Mutating a minibinder against a Puniceicoccales nucleotidyltransferase

The starting design is a 94-residue minibinder that sets its first helix and a beta sheet against the target, a nucleotidyltransferase from Puniceicoccales.

Target sequence, possibly one domain of the protein: MFDPDVQRQLSAACHDYAVRQLYVFGSFAAGTEGDQSDVDLLVEFDRDGATGAFDQFMGFKERMEAILGRPVDLITNKRFRNPYFQRAVEAEKQLIYAA

Starting binder: SPISVSQLRRLNQYLEKVDTILDIDGYARRDGGEPVFDFFLDFPGDKMIEIEVRRNILTVFLFDHGKLIVEKQKIVNSYDEIKNLVKEVIELVN

Modelled complex:
Amino acid sequence: MFDPDVQRQLSAACHDYAVRQLYVFGSFAAGTEGDQSDVDLLVEFDRDGATGAFDQFMGFKERMEAILGRPVDLITNKRFRNPYFQRAVEAEKQLIYAA
Amino acid sequence: SPISVSQLRRLNQYLEKVDTILDIDGYARRDGGEPVFDFFLDFPGDKMIEIEVRRNILTVFLFDHGKLIVEKQKIVNSYDEIKNLVKEVIELVN
């Protein structure tokens, strides 16, 4: 998926941001990414409730963009108003970090 | 003017104090090149609010067991307008 140096940086950042699991989906998961493709990430944080959620989410998004060198579409919620999108993500996603 | 990161952070600080919210999730994406941000608010009884932010357009959806039952959209020009619309829909979660 990613080269070993990138994977080590992703794993360290996941530890720092209390990530339980991180998945890639979309073009990167399908192997169809182009030079200009955004990276689609689904993250599950180890957090109870709403406290600090925005800063954790946005901080992690920025960190992923810095490591990957390209824009990141980041989601945490597996329940969306569009069930087609939800099913597509579940079918495409590939695990890239687990705590 | 577009809804700012500082206004969204301020909204999250308000949401942290709402006792009925069980969890907050996010989705930050580009849709046709346009940045879009969502909050997803989980409530007891399988109710969920989605707050969608596109530039200065705020759309708030209330779902009950996955079915959309309320949708309100507003062009907002201040944090107070953002908070007031979100609070209005939260009060419908009875």

The binder's first strand runs alongside the target strand and loop spanning Asp73 to Thr76, joined by backbone hydrogen bonds. The binder's first helix and second strand gather around Phe54, on a target helix, while its third and fourth strands meet target Arg81. All structures and changes in binding here come from computation, and none has been checked by experiment.

Every mutation is in the binder. Each mutant is built from and compared with the baseline, the best design up to that point.

1. Q: What follows from changing tyrosine 27 to phenylalanine in the first strand and glutamate 52 to tryptophan in the third? A: Predicted binding is about the same, and the baseline stays. Tyr27 touches target Ile75, whereas Phe27 meets target Phe57. Trp52 gives up the glutamate's salt bridge with target Arg81 and finds no steady partner. Binder Val5 and Phe37 also leave target Phe54, and binder Glu16 leaves target Ala50. The bridge may be dispensable, or the mutations may offset each other.

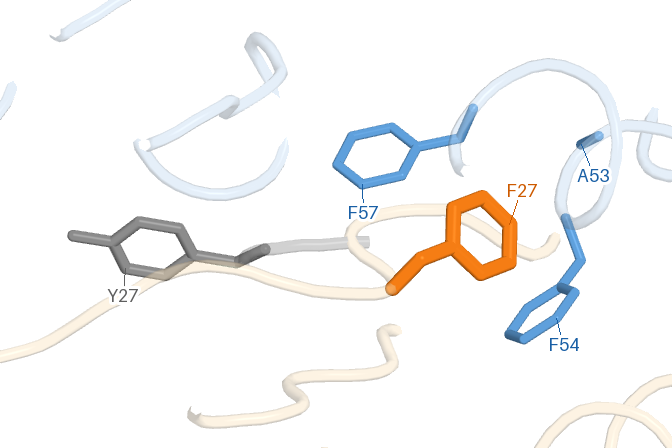
Tyrosine 27 to phenylalanine near target Ala53, Phe54 and Phe57, with the old binder laid onto the new pose; the old side chain is gray, the new one orange and target residues blue. Each close-up shows one of several predicted models, with close polar atoms joined by dashes; a bond that most other predictions lack is treated as absent in the text.

2. Q: How does the binder fare with leucine 8 to methionine and asparagine 12 to arginine in the first helix, plus isoleucine 24 to tyrosine in the first strand? A: It is a far poorer predicted binder. In the baseline, Leu8 and Asn12 rest against target Phe54, while Ile24 touches target Ala50 and hydrogen-bonds through its backbone to target Arg47. The mutant cannot be placed reliably, so its contacts are unknown and no single mutation can be blamed.

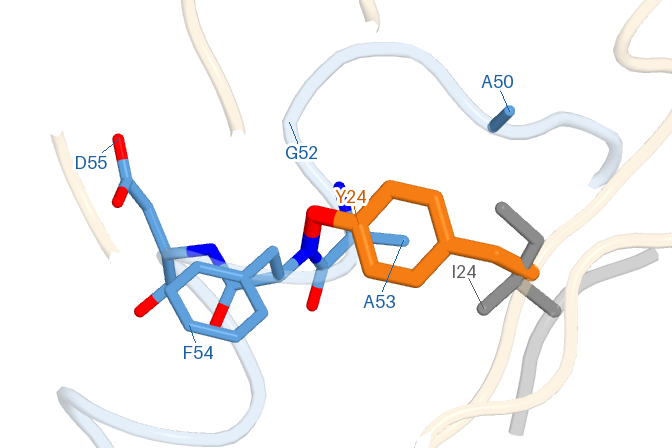
Isoleucine 24 to tyrosine, with target Ala50, Gly52, Ala53, Phe54 and Asp55.

3. Q: What about alanine 28 to isoleucine in the first strand, with phenylalanine 37 to leucine in the second? A: This mutant is less likely to bind, by the model. Ala28 sits against target Phe57 and Lys61 and pairs its backbone with target Leu74; Phe37 covers target Phe54, Phe57 and Met58. The new arrangement is uncertain. Isoleucine may crowd the paired strands, or leucine may cover the hydrophobic patch less fully.

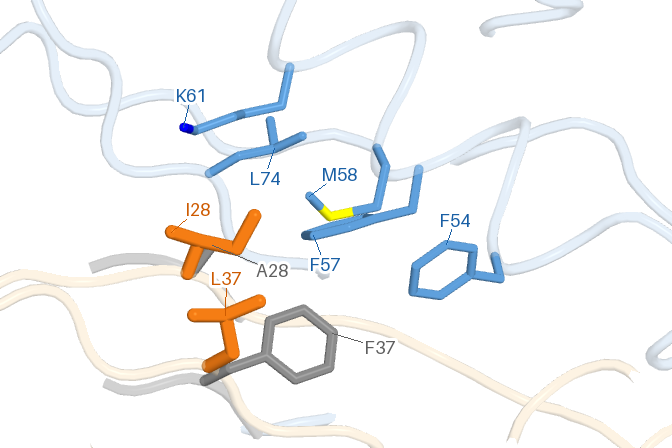
Alanine 28 to isoleucine and phenylalanine 37 to leucine, with target Phe54, Phe57, Met58, Lys61 and Leu74.

4. Q: What happens in the first helix with arginine 9 to methionine and glutamate 16 to serine? A: The mutant is expected to be a much weaker binder. Arg9 lies against target Phe54 and forms a salt bridge with target Asp55. Glu16 touches the target loop at Ala50 and Thr51 and hydrogen-bonds to the backbone of Gly52. Methionine has no charge and serine little reach, either of which might matter, but no dependable pose emerges.

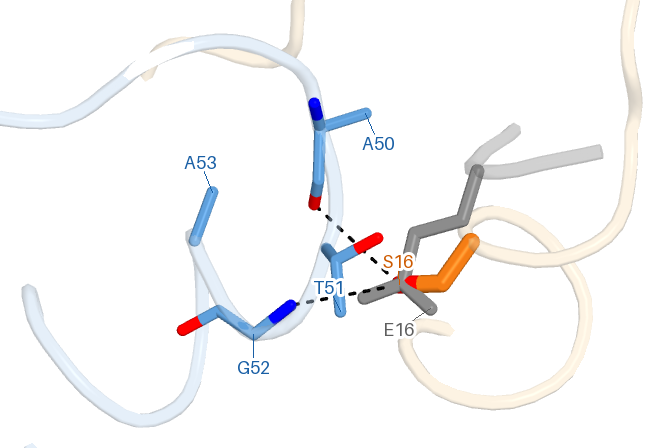
Glutamate 16 to serine, with target Ala50, Thr51, Gly52 and Ala53.

5. Q: What does arginine 9 to leucine do alone? A: It makes the design inferior by the score. Leucine could in principle lie against target Phe54, but it cannot replace the salt bridge to target Asp55. Although the mutant's position is unresolved, the result suggests that a hydrophobic side chain is not enough here.

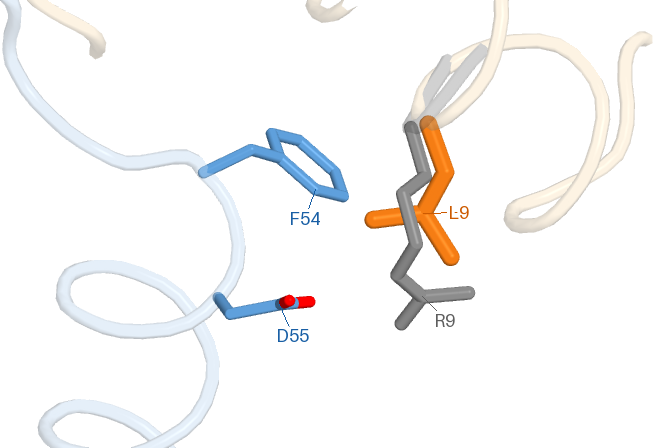
Arginine 9 to leucine, with target Phe54 and Asp55.

6. Q: How do arginine 9 to tyrosine, glutamate 16 to phenylalanine and, in the fourth strand, phenylalanine 61 to tyrosine act together? A: By the model, the mutant is far less likely to bind. Aromatic rings replace the charged groups that reach target Asp55 and Gly52, and a hydroxyl is added to a ring that rests against target Arg81. Without a trustworthy pose or separate mutants, their shares of the loss are unknown.

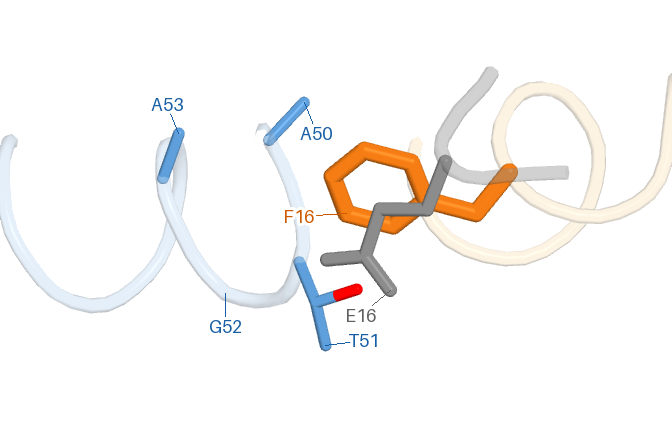
Glutamate 16 to phenylalanine, with target Ala50, Thr51, Gly52 and Ala53.

7. Q: What comes of glutamate 16 to glutamine with phenylalanine 63 to glutamine in the fourth strand? A: A much poorer predicted binder results. Gln16 keeps the glutamate's length but lacks its charge, which could weaken the hydrogen bond to target Gly52. Gln63 removes a flat ring from beside target Arg81. Either could contribute, and the model offers no firm placement to decide between them.

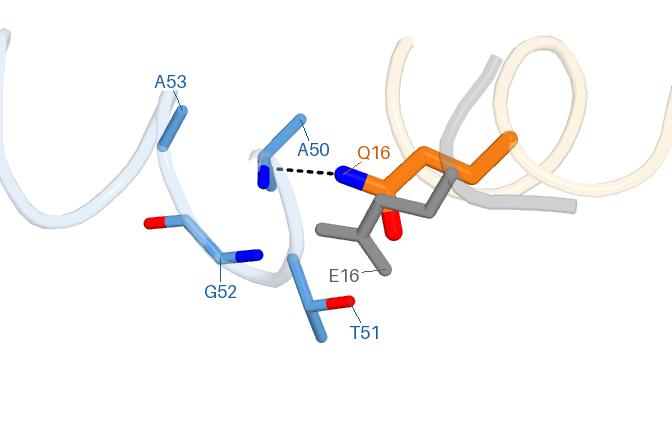
Glutamate 16 to glutamine, with target Ala50, Thr51, Gly52 and Ala53.

8. Q: What is the effect of arginine 29 to aspartate, in the first strand? A: Binding is expected to be weaker. Arg29 lies against target Asp73 but also near the positive charge of target Arg81. Aspartate would remove that repulsion while putting a negative charge beside Asp73. This may be the cost, though the mutant's contacts cannot be read reliably.

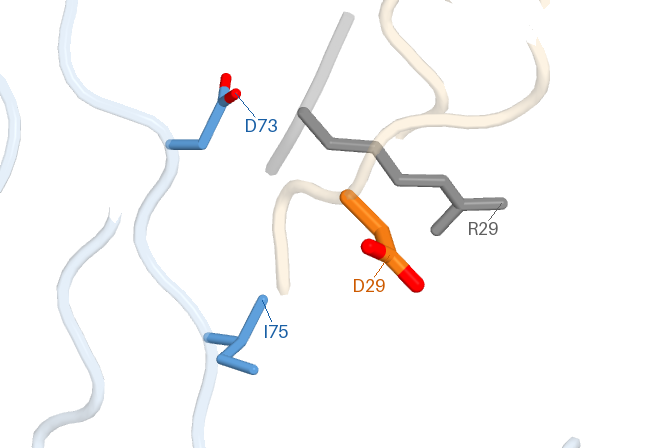
Arginine 29 to aspartate, with target Asp73 and Ile75.

9. Q: How does glycine 26 to alanine, in the first strand, fare with phenylalanine 37 to asparagine? A: The pair is far inferior by the score. Gly26 hydrogen-bonds through its backbone to target Thr76, and Phe37 covers target Phe54, Phe57 and Met58. A small polar amide seems a poor match for that hydrophobic patch, but the pose is in doubt and the alanine's effect is not isolated.

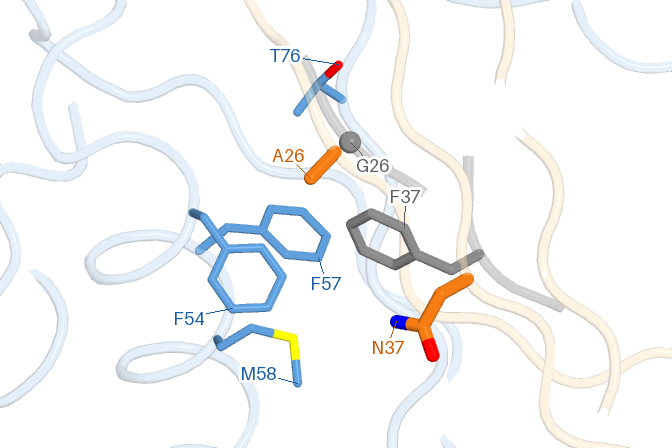
Glycine 26 to alanine and phenylalanine 37 to asparagine, with target Phe54, Phe57, Met58 and Thr76.

10. Q: What does arginine 9 to aspartate do? A: The mutant is a poorer predicted binder. Asp9 still touches target Phe54, but the salt bridge with target Asp55 gives way to neighbouring negative charges. Binder Asp23 also loses its bridge to target Arg47. Together with the leucine result, this suggests that position 9 benefits from a positive charge.

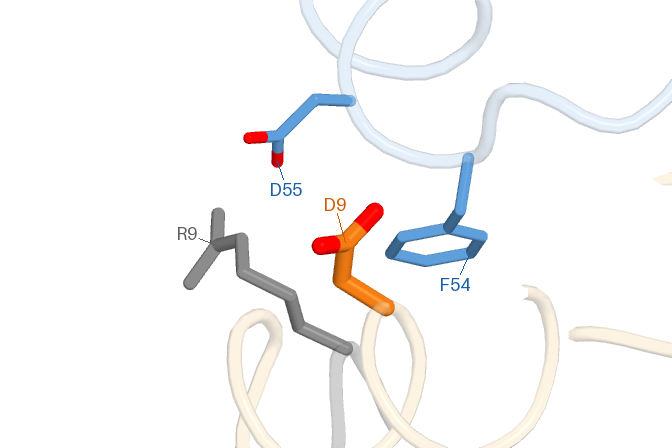
Arginine 9 to aspartate, with target Phe54 and Asp55.

11. Q: What happens with leucine 8 to methionine by itself? A: The mutant is more likely to bind, by the model, and becomes the baseline. Met8 only grazes target Phe54, where leucine sits firmly, so its own contact does not explain the gain. The binder shifts, bringing its Tyr27 against target Ala53, Phe54 and Phe57, which may help. Binder Glu16 leaves target Ala50 and Thr51, and binder Asp23 loses its bridge to target Arg47. The loss in mutant 2 therefore probably involves its other mutations.

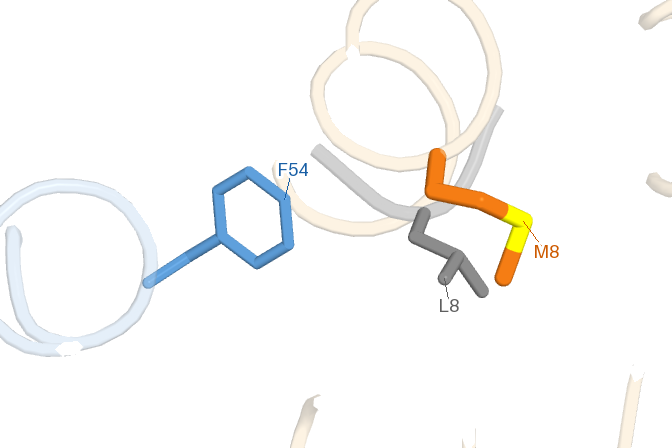
Leucine 8 to methionine, with target Phe54.

12. Q: What follows from glycine 26 to methionine and tyrosine 27 to alanine, neighbours in the first strand? A: The mutant is expected to be a far stronger binder, and both mutations are carried forward. Gly26 only brushes target Phe57. In a shifted pose, Met26 lies against target Ala53, Phe54 and Phe57, taking over from Tyr27, and its backbone hydrogen-bonds to target Thr76. Ala27 touches target Ile75.

Binder Glu16 regains target Ala50 and Thr51, binder Ala28 trades target Met58 for Phe57, and binder Arg29 moves away from the like charge of target Arg79. Flexible methionine plausibly fills the hydrophobic patch while letting the strands pair, but the credit belongs to both mutations together.

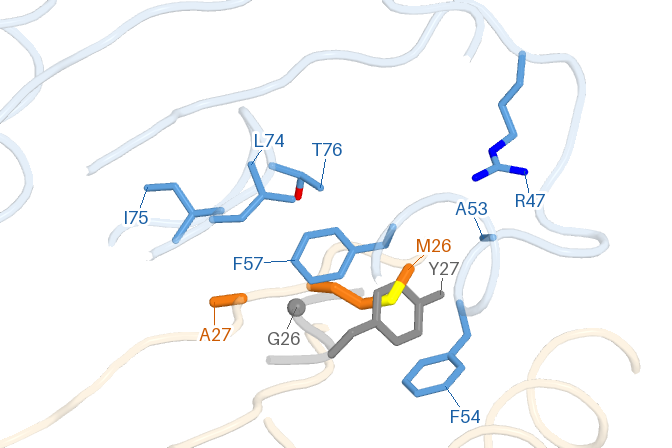
Glycine 26 to methionine and tyrosine 27 to alanine, with target Ala53, Phe54, Phe57, Ile75 and Thr76 among the residues drawn.

13. Q: What does valine 5 to histidine do, early in the first helix? A: The two designs are about level by the score, and valine stays. His5 touches target Phe54 as valine does, although binder Phe39 loses contact with that ring. This edge of the patch seems to tolerate a larger, more polar side chain.

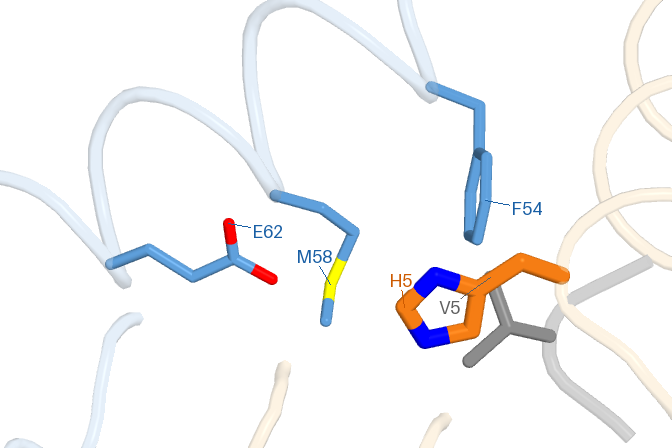
Valine 5 to histidine, with target Phe54, Met58 and Glu62.

14. Q: How does the binder respond to asparagine 12 to serine, aspartate 25 to glutamate in the first strand, and valine 53 to alanine in the third? A: It is a better predicted binder, and the baseline takes all three. Ser12 keeps the contact with target Phe54. Asp25 touches target Thr76 and Lys78 and hydrogen-bonds to Thr76; the longer Glu25 lies against Thr76 and Asn77 without that bond. Binder position 53 has no steady target contact before or after. These contacts do not readily explain the gain.

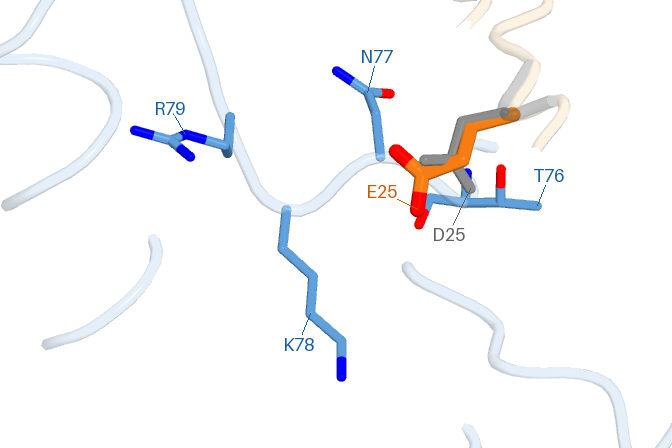
Aspartate 25 to glutamate, with target Thr76, Asn77, Lys78 and Arg79.

15. Q: What about arginine 9 to glycine, glutamate 25 to lysine and arginine 29 to serine? A: The model rates this mutant less likely to bind. Gly9 loses the bridge to target Asp55 and hardly reaches Phe54. Lys25 keeps target Thr76 but trades Asn77 for the similarly charged Lys78, and Ser29 keeps target Asp73 but loses Ile75. Binder Phe37 leaves target Phe54 and Phe57, while binder Glu16 gains a hydrogen bond to the backbone of target Ala53. The lost bridge fits the earlier results at position 9, though it is not isolated here.

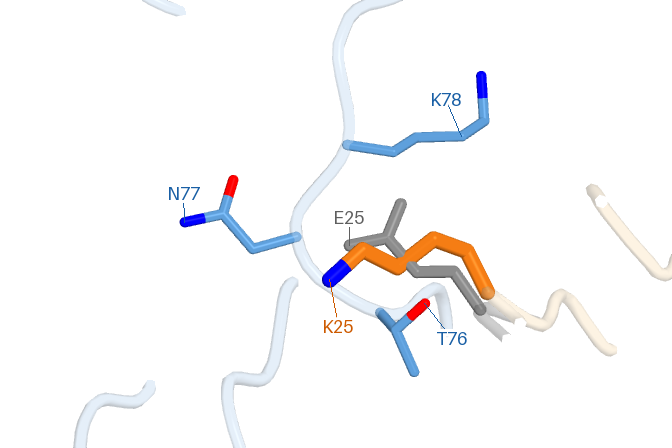
Glutamate 25 to lysine, with target Thr76, Asn77 and Lys78.

16. Q: What comes of serine 12 to tryptophan with arginine 29 to valine? A: The mutant is about as likely to bind, by the model, and is not kept. Trp12 extends beyond target Phe54 to Ala50 and Ala53, and hydrogen-bonds to the Ala50 backbone. Binder Glu16 exchanges its usual loop contacts for a hydrogen bond to target Thr51. Val29 keeps target Asp73 but loses Ile75. Gains and losses may cancel.

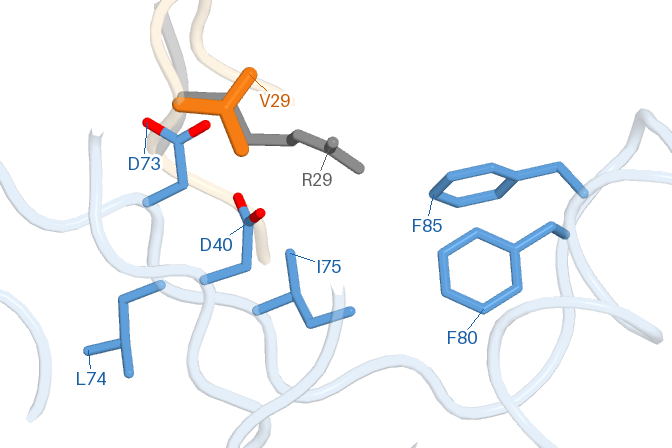
Arginine 29 to valine, with target Asp73, Leu74 and Ile75 among the residues drawn.

17. Q: What does glutamate 16 to aspartate do alone? A: Expected binding strength is essentially unchanged, so glutamate stays. The shorter Asp16 retains target Ala50 but loses Thr51 and the hydrogen bond to Gly52, and binder Arg29 leaves target Ile75. That hydrogen bond appears dispensable in this baseline. The negative charge may matter more, but the uncharged replacements all come with other mutations.

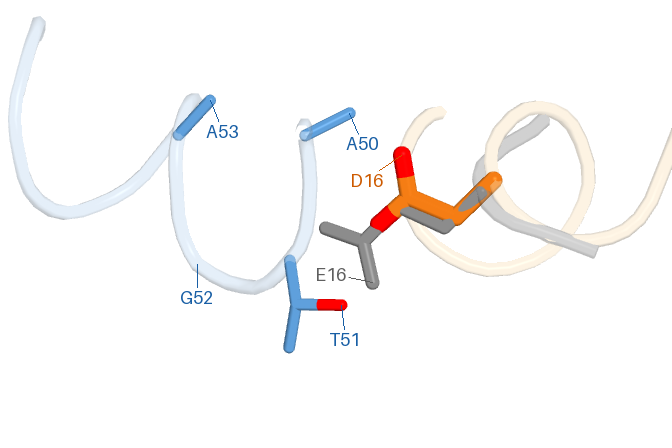
Glutamate 16 to aspartate, with target Ala50, Thr51, Gly52 and Ala53.

18. Q: How do isoleucine 24 to glutamate, alanine 28 to glutamate and, in the second strand, phenylalanine 40 to threonine fare? A: The mutant is far inferior by the score. Glu24 loses target Ala50 and just skims Arg47. Glu28 keeps the alanine's contacts and adds a salt bridge with target Lys61. Phe40 touches target Asn77, whereas Thr40 hydrogen-bonds to target Lys78, which also gains a bridge from binder Asp38. However, binder Phe37 comes away from target Phe54 and Phe57. The new polar contacts apparently cannot repay the lost hydrophobic ones.

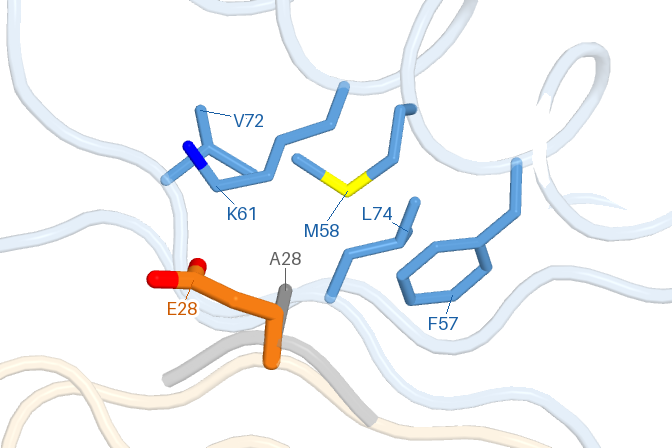
Alanine 28 to glutamate, with target Phe57, Met58, Lys61, Val72 and Leu74.

19. Q: What happens with isoleucine 24 to lysine and alanine 27 to lysine? A: A much weaker binder is expected, and the baseline stays. Ile24 and Ala27 make nonpolar contacts with target Ala50 and Ile75, respectively. Lysines may suit those spots poorly, especially with target Arg47 and Lys78 in the region, but the mutant has no reliable pose to test this.

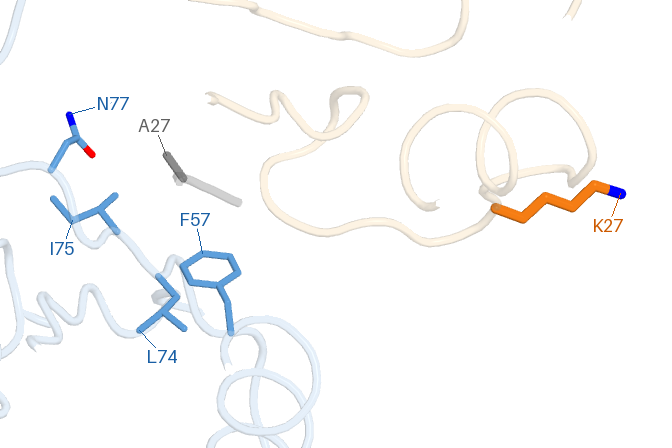
Alanine 27 to lysine, with the mutant laid onto the earlier design's pose beside target Phe57, Leu74, Ile75 and Asn77.

The best design is mutant 14, a far better predicted binder than the start, with a confidently modelled interface. It carries leucine 8 to methionine, asparagine 12 to serine, aspartate 25 to glutamate, glycine 26 to methionine, tyrosine 27 to alanine and valine 53 to alanine.

Final binder: SPISVSQMRRLSQYLEKVDTILDIEMAARRDGGEPVFDFFLDFPGDKMIEIEARRNILTVFLFDHGKLIVEKQKIVNSYDEIKNLVKEVIELVN

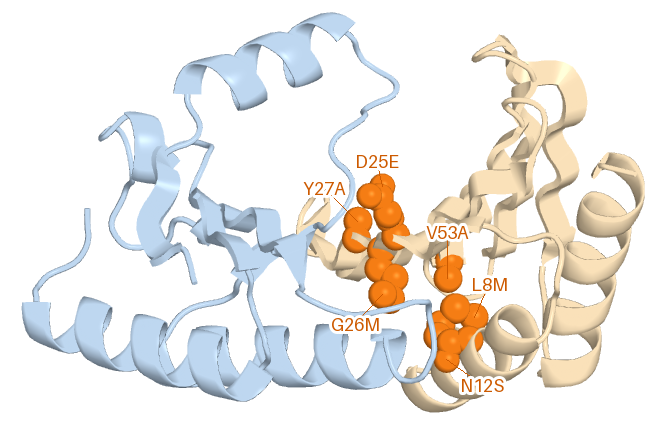
The whole final complex, with the target pale blue, the binder pale orange and side chains that differ from the start as orange spheres.

The predictions favor a binder that pairs its first strand with the target from Asp73 to Thr76 and covers the hydrophobic patch of target Ala53, Phe54, Phe57 and Met58. Methionine at binder position 26 with alanine at 27 gives the largest predicted gain, supported by Phe37 over the patch and Met8 at its edge. Binder position 9 is best as arginine, whose positive charge meets target Asp55.

The predictions also favor keeping Ile24, a small Ala28, an acidic residue at 16, and the binder's Phe61 and Phe63 against target Arg81, though that evidence comes mostly from combined mutations. Binder positions 5 and 12 appear more tolerant. They disfavor aspartate at 9 or 29, next to the target's own aspartates, and adding polar contacts at the expense of covering target Phe54 and Phe57.